Student: What surface of the target does this minibinder cover?

Tutor: Its two helices lie across a largely hydrophobic, helical face of an HTH arsR-type domain-containing protein. All structures and binding effects here are computed, not measured.

Student: Here is the target: MDKECKERLEVITSKFKKCGEAISAIGDETRQLILLTLLESDFNGVRVGEISKKTHLSRPAVSHHLQILKRVGIINVRREGTKNYYYLDSNESQWKDIKDLINLIFVGIQHISEDDKRKEE

And the starting binder: SELARQVGEVVTRARAAFRALEESEDIGEAYRALDSLFGELGLFGILMTAYLEEVAREEREEANQ

Predicted complex (target, then binder):
Amino acid sequence: MDKECKERLEVITSKFKKCGEAISAIGDETRQLILLTLLESDFNGVRVGEISKKTHLSRPAVSHHLQILKRVGIINVRREGTKNYYYLDSNESQWKDIKDLINLIFVGIQHISEDDKRKEE
Amino acid sequence: SELARQVGEVVTRARAAFRALEESEDIGEAYRALDSLFGELGLFGILMTAYLEEVAREEREEANQ
Repeated sequence: MDKECKERLEVITSKFKKCGEAISAIGDETRQLILLTLLESDFNGVRVGEISKKTHLSRPAVSHHLQILKRVGIINVRREGTKNYYYLDSNESQWKDIKDLINLIFVGIQHISEDDKRKEE
Repeated sequence: SELARQVGEVVTRARAAFRALEESEDIGEAYRALDSLFGELGLFGILMTAYLEEVAREEREEANQ
């Protein structure tokens, strides 16, 4: 692996470590179900009880998963009096960071393929 | 390597899923795009971890020669 490929891989590795907790959180099937439930519900926010009913998960389980998703910046909470409403945070930079990482790797793969073609010629 | 090829395939699909989500015009399209994206990101995390471990191992072997 040449120097330029090594340097590119180091940047990719650094960005992957930065996004790693968010990617891990999204990779859980139960959390995915919760996220998709939020998408189908009121974009302004959904309460734990409604999520619990729609997912058939217990309220403590839902609350646990929501805390993980909030900590990694994938969802947020809006408070109205004593009520908490959870919503997908489309403006949160974690989604942008993950998207940027995917695009960076995609461009790097195209660059490696071009180098391989030149070596074989 | 086979891991590099698999990473490339999942990254290509994840990129397509991001684009489909951004271009979605209704909740059904958004749901399908996001569901696909979650699946691809989950797999990406696994494959990328394995790929980076493979690279690190190969570098250690080169250093020991």

What does p.Phe38Ser + p.Met48Trp do to the binder?

Tutor: The pair is predicted to diminish binding. Binder Phe38 rests against target Ile26, Gln32, Leu35 and Leu36; serine hydrogen-bonds to Gln32 but loses both leucines. Binder Trp48 trades target Phe16 and Ile105 for Leu9, Ile12, Ile112 and a hydrogen bond to Thr13. The new contacts apparently cannot replace the lost packing, so the start stays.

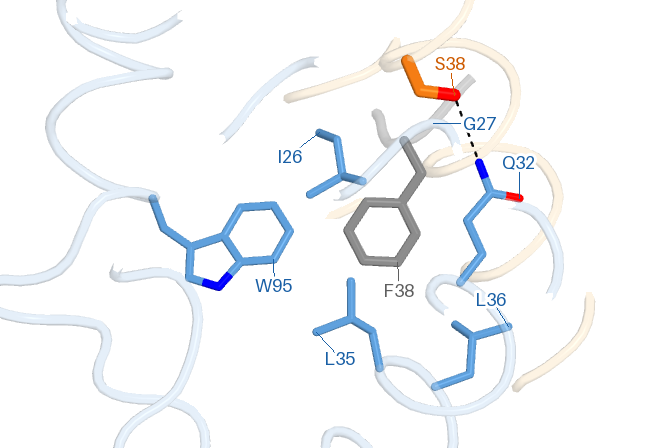
The p.Phe38Ser edit, with the old side chain gray, the new one orange, and target residues including Ile26, Gln32 and Leu36 blue. Dashes in these pictures mark polar contacts in a single prediction; the text counts only contacts that most of the models share.

Student: What about p.Ala14Ile + p.Arg15His?

Tutor: Computed binding goes up sharply, making this the best design so far. Binder position 14 still touches target Ile102, while binder His15 keeps target Phe106 but lacks arginine's hydrogen bond to Asn103. A ring may suit that aromatic neighbour, but the contacts don't explain so large a gain or separate the edits.

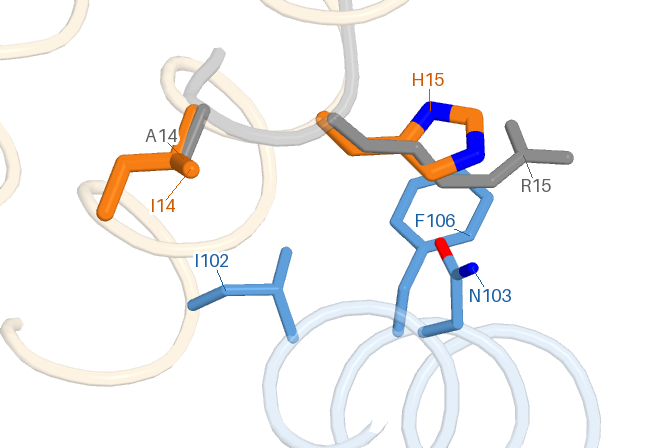
The p.Ala14Ile and p.Arg15His edits beside target Ile102, Asn103 and Phe106.

Student: On that background, how does p.Thr12Asn + p.Leu34Gln fare?

Tutor: It is expected to reduce affinity and is dropped. Binder positions 12 and 34 still meet target Phe106 and Leu39, respectively. With the partners unchanged, the likely cost is placing polar amides against greasy side chains.

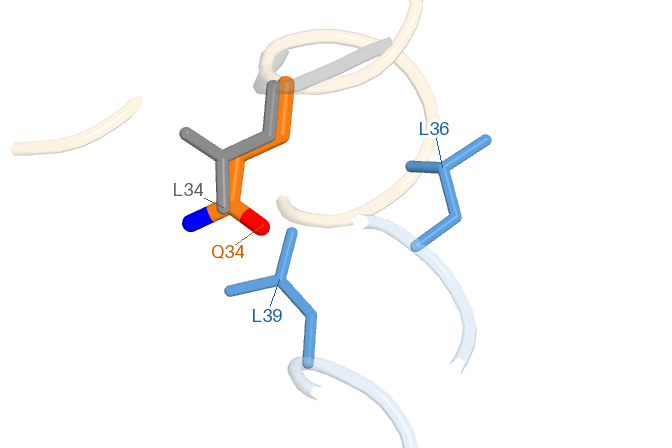
The p.Leu34Gln edit near target Leu36 and Leu39.

Student: And p.Leu34Val + p.Gly42Ala?

Tutor: Computed binding holds about level, so neither is adopted. Binder Val34 stays hydrophobic, keeping target Leu39 and adding Leu36. Binder Ala42, like the glycine, only grazes target Gly27.

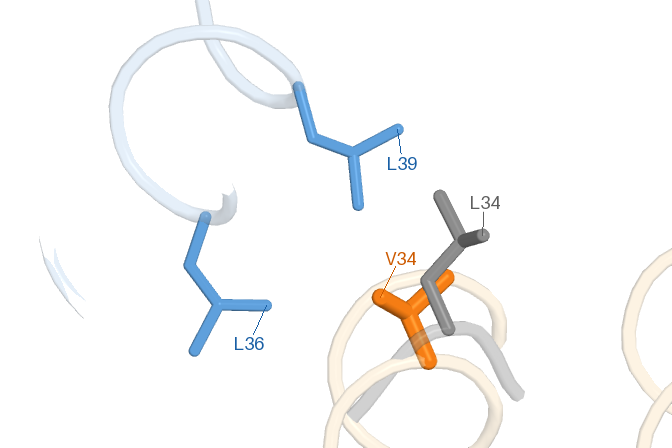
The p.Leu34Val edit with target Leu36 and Leu39.

Student: What happens with p.Ile14Ala + p.Leu34Phe?

Tutor: This variant is predicted to boost binding and becomes the best design so far. Binder Phe34 retains target Leu39 and reaches Leu88 on a strand, plausibly filling hydrophobic space that leucine leaves open. Binder position 14 returns to alanine and still contacts target Ile102. Isoleucine thus seems dispensable there, though the edits aren't assessed separately.

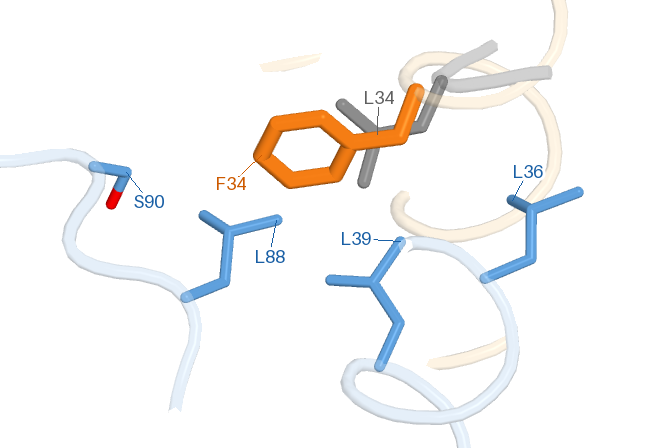
The p.Leu34Phe edit among target Leu36, Leu39, Leu88 and Ser90.

Student: How about p.Ala14Ser + p.Ile27Leu?

Tutor: The pair is predicted to be harmless, with no gain to carry forward. Binder Ser14 keeps target Ile102. Binder position 27 goes from skimming target Leu39 to lying against Asp42 and Phe43, so new contacts need not mean a better design.

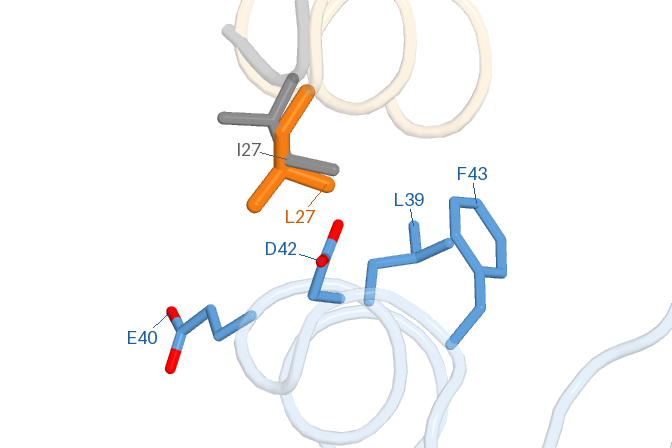
The p.Ile27Leu edit near target Leu39, Asp42 and Phe43.

Student: What comes of p.Ala14Phe + p.Phe44Lys?

Tutor: Computed binding goes down steeply, and both are discarded. The variant cannot be placed reliably on the target, so its contacts are unknown. Beforehand, binder Phe44 sits among target Phe16, Ile23, Leu101, Ile102 and Ile105, where burying a charge would probably be costly. Binder Phe14 might also crowd target Ile102.

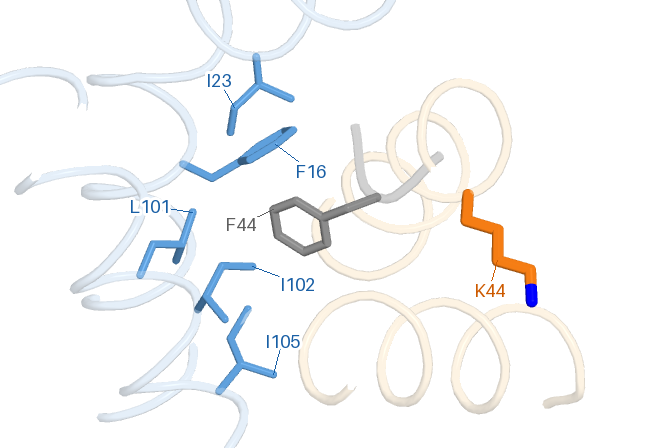
The p.Phe44Lys edit, laid onto the earlier design's pose, among target Phe16, Ile23, Leu101, Ile102 and Ile105.

Student: And p.Phe34Leu + p.Thr49Ile?

Tutor: Together they are predicted to be harmful. Binder Leu34 keeps target Leu39 but gives up Leu88, while binder Ile49 settles against target Phe16, which threonine hardly reaches. This again suggests that the ring at 34 is useful, although Ile49 could share the blame. Phe34 stays.

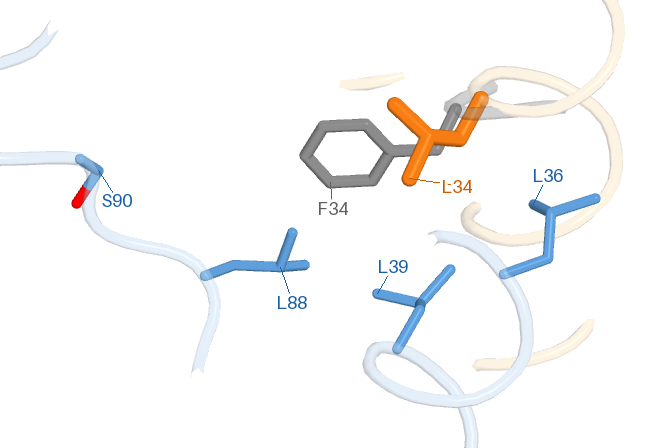
The p.Phe34Leu edit beside target Leu36, Leu39 and Leu88.

Student: What does p.Leu37Phe + p.Gly45Phe do?

Tutor: It is expected to reduce affinity greatly and is set aside. Binder Leu37 only brushes target Trp95, as binder Gly45 does target Phe16 and Ile23. Two added rings may overcrowd the interface, but with no trustworthy model of this complex, that is a guess.

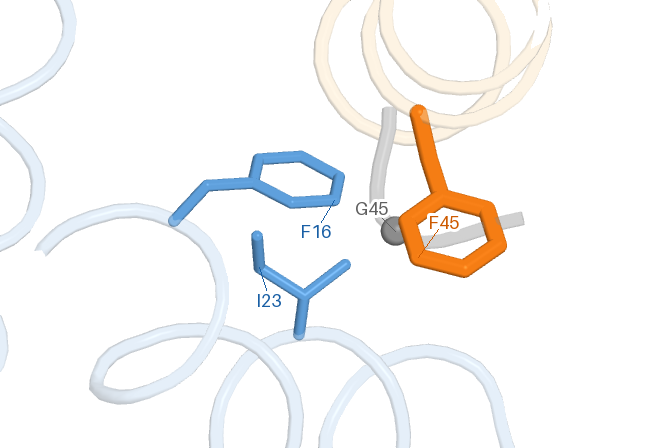
The p.Gly45Phe edit with target Phe16 and Ile23.

Student: What about p.Phe38Leu alone?

Tutor: That edit is expected to enhance affinity, and it joins the best design so far. Binder Leu38 keeps target Ile26, Gln32, Leu35 and Leu36, including a backbone hydrogen bond to Gln32, but releases Leu39 and Trp95. Meanwhile binder Phe34 gains target Leu35 and Leu36. Perhaps the smaller hydrophobic side chain lets the neighbouring ring settle in while preserving packing that serine loses.

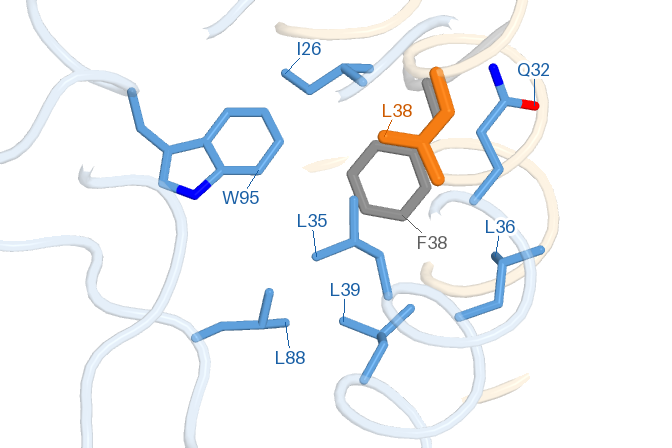
The p.Phe38Leu edit among target Ile26, Gln32, Leu35, Leu36, Leu39 and Trp95.

Student: And p.Gly39Ser?

Tutor: Predicted affinity is essentially unchanged, so glycine stays. Either binder residue makes only glancing contact with target Gln32, presumably leaving the hydroxyl little to do.

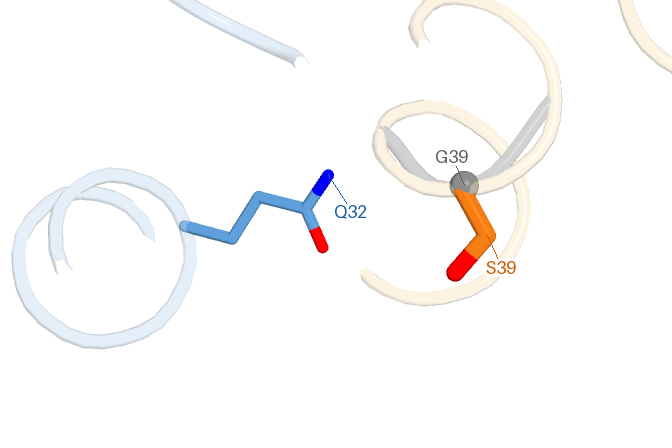
The p.Gly39Ser edit near target Gln32.

Student: How does p.Gly45Tyr fare?

Tutor: It is predicted to be neutral and isn't kept. Binder Tyr45 spreads over target Phe16, Gly20, Ile23 and Ser24, well beyond glycine's reach, and the contacts don't explain why this brings nothing. A ring can evidently fit here, so bulk at 45 alone is an unlikely explanation for the p.Leu37Phe + p.Gly45Phe result.

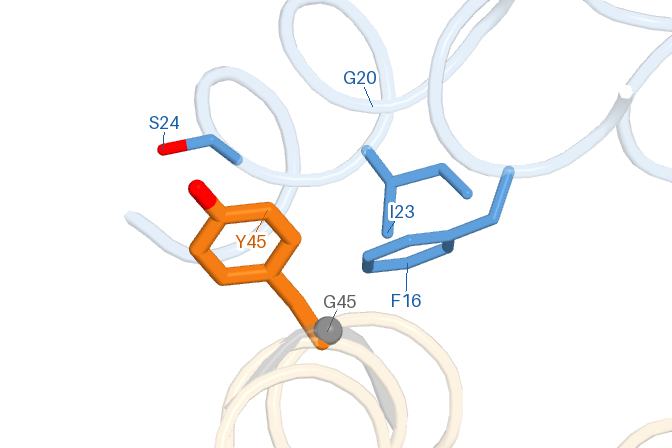
The p.Gly45Tyr edit against target Phe16, Gly20, Ile23 and Ser24.

Student: What happens with p.Met48Val?

Tutor: Computed binding goes down, so methionine remains. Both binder residues touch target Phe16. Valine is shorter and branches close to the backbone, so it may fit less snugly or favor the helix less.

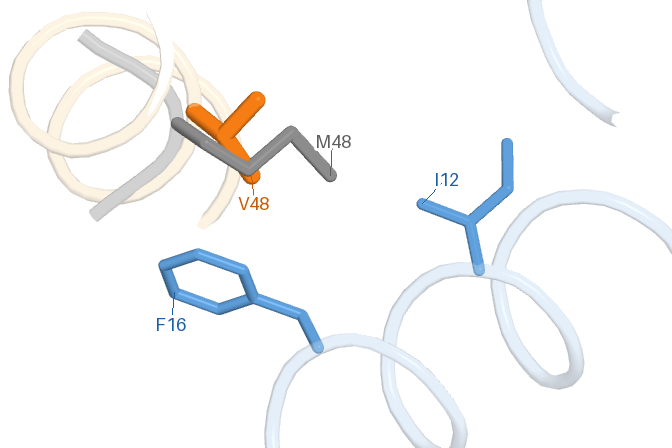
The p.Met48Val edit beside target Ile12 and Phe16.

Student: And p.Leu37Val + p.Leu41Phe?

Tutor: This pair is predicted to diminish binding severely and is dropped. Binder Val37 loses the faint contact with target Trp95. Binder Phe41 keeps target Ile26 and Ile98 but loses Ile102, and binder Phe18 comes off target Ile98. The ring may be ill-shaped for leucine's niche, though the valine could contribute.

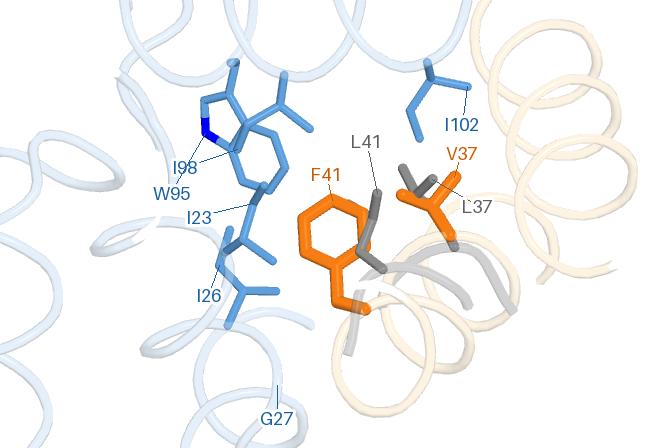
The p.Leu37Val and p.Leu41Phe edits among target Ile26, Trp95, Ile98 and Ile102.

Student: What about p.His15Asn + p.Phe44Tyr?

Tutor: A large reduction in affinity is expected, so neither is kept. The partners don't change: binder Asn15 meets target Phe106, and binder Tyr44 occupies phenylalanine's hydrophobic pocket. Burying a hydroxyl, losing histidine's ring, or both could be responsible.

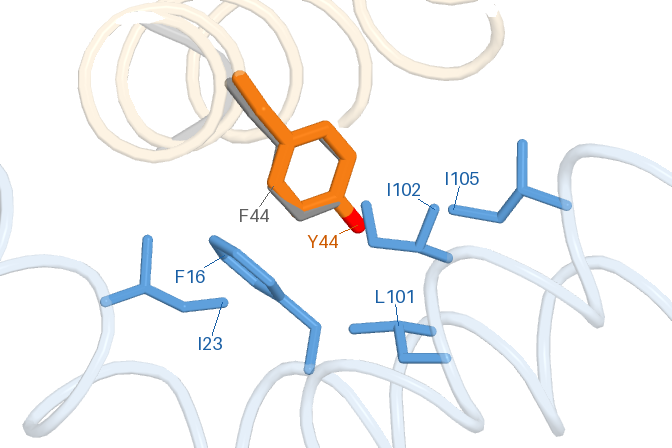
The p.Phe44Tyr edit among target Phe16, Ile23, Leu101, Ile102 and Ile105.

Student: How does p.Gly42Ala + p.Gly45Tyr compare?

Tutor: Computed binding stays about the same, and both glycines remain. Binder Ala42 now sits against target Gly27, and binder Tyr45 again covers target Phe16, Gly20, Ile23 and Ser24. This patch, which the glycines scarcely reach, seems to accept these side chains without rewarding them.

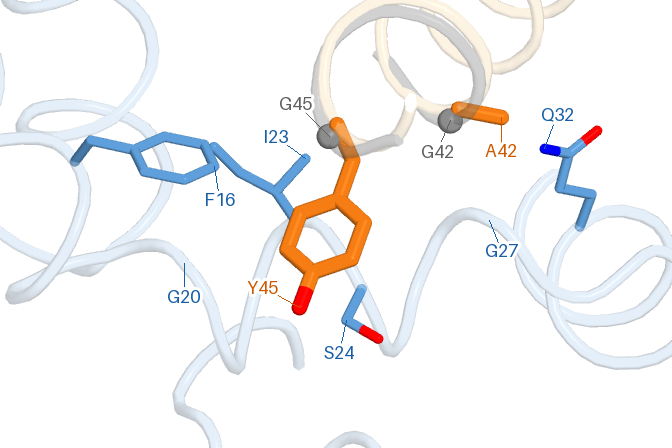
The p.Gly42Ala and p.Gly45Tyr edits near target Phe16, Gly20, Ile23, Ser24 and Gly27.

Student: And p.Val11Ala + p.Phe44Ala?

Tutor: This variant is predicted to be harmful and is set aside. Binder Val11 touches target Ile102, Ile105, Phe106 and Ile109, whereas alanine keeps only Ile105. Binder Ala44 makes no lasting contact with the pocket that phenylalanine fills. Lost hydrophobic packing is the likely cause, with each edit's share unknown.

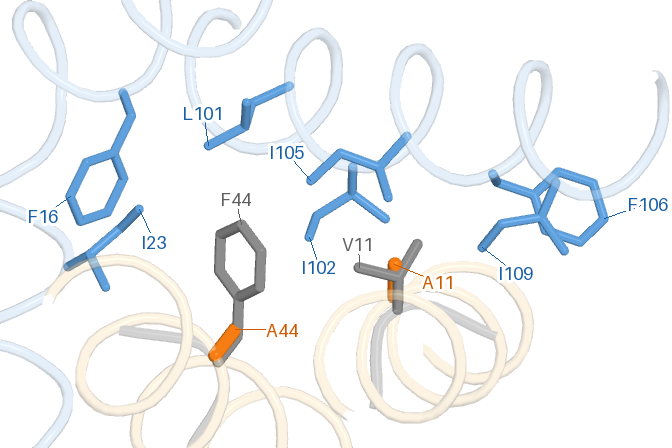
The p.Val11Ala and p.Phe44Ala edits among target Phe16, Ile23, Ile102, Ile105, Phe106 and Ile109.

Student: Which design ranks highest overall?

Tutor: The one carrying p.Arg15His + p.Leu34Phe + p.Phe38Leu, predicted to bind far better than the start, with a confidently modelled interface: SELARQVGEVVTRAHAAFRALEESEDIGEAYRAFDSLLGELGLFGILMTAYLEEVAREEREEANQ

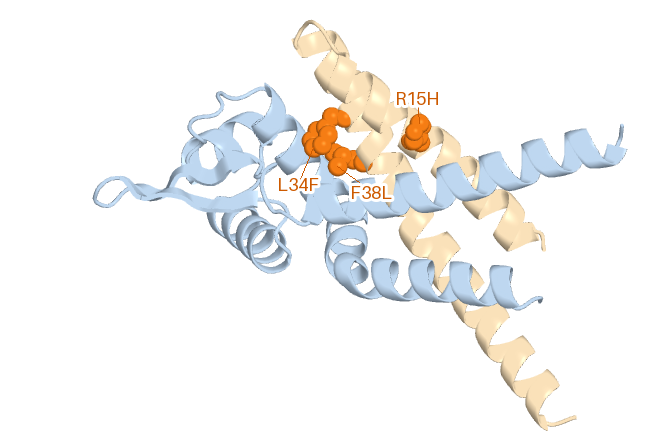
The final complex, with the target pale blue, the binder pale orange, and side chains that differ from the start as orange spheres.

Student: So what does this target want from a binder?

Tutor: The predictions favor well-fitted hydrophobic side chains along the binder's second helix: a ring at 34 against target Leu39 and Leu88, leucines at 38 and 41 around target Ile26, phenylalanine at 44 in the pocket, and methionine over valine at 48. On the first helix, they favor Val11 and His15 beside target Phe106. Binder Phe18 and Glu22 both meet target Lys99, the latter through a salt bridge, but neither is varied.

They disfavor polar replacements at binder positions 34, 38 and 44, trimming 11 and 44 to alanine, and a ring at 41, though all those warnings come from paired edits. Enlarging the binder's glycines at 39, 42 and 45 brings no predicted gain.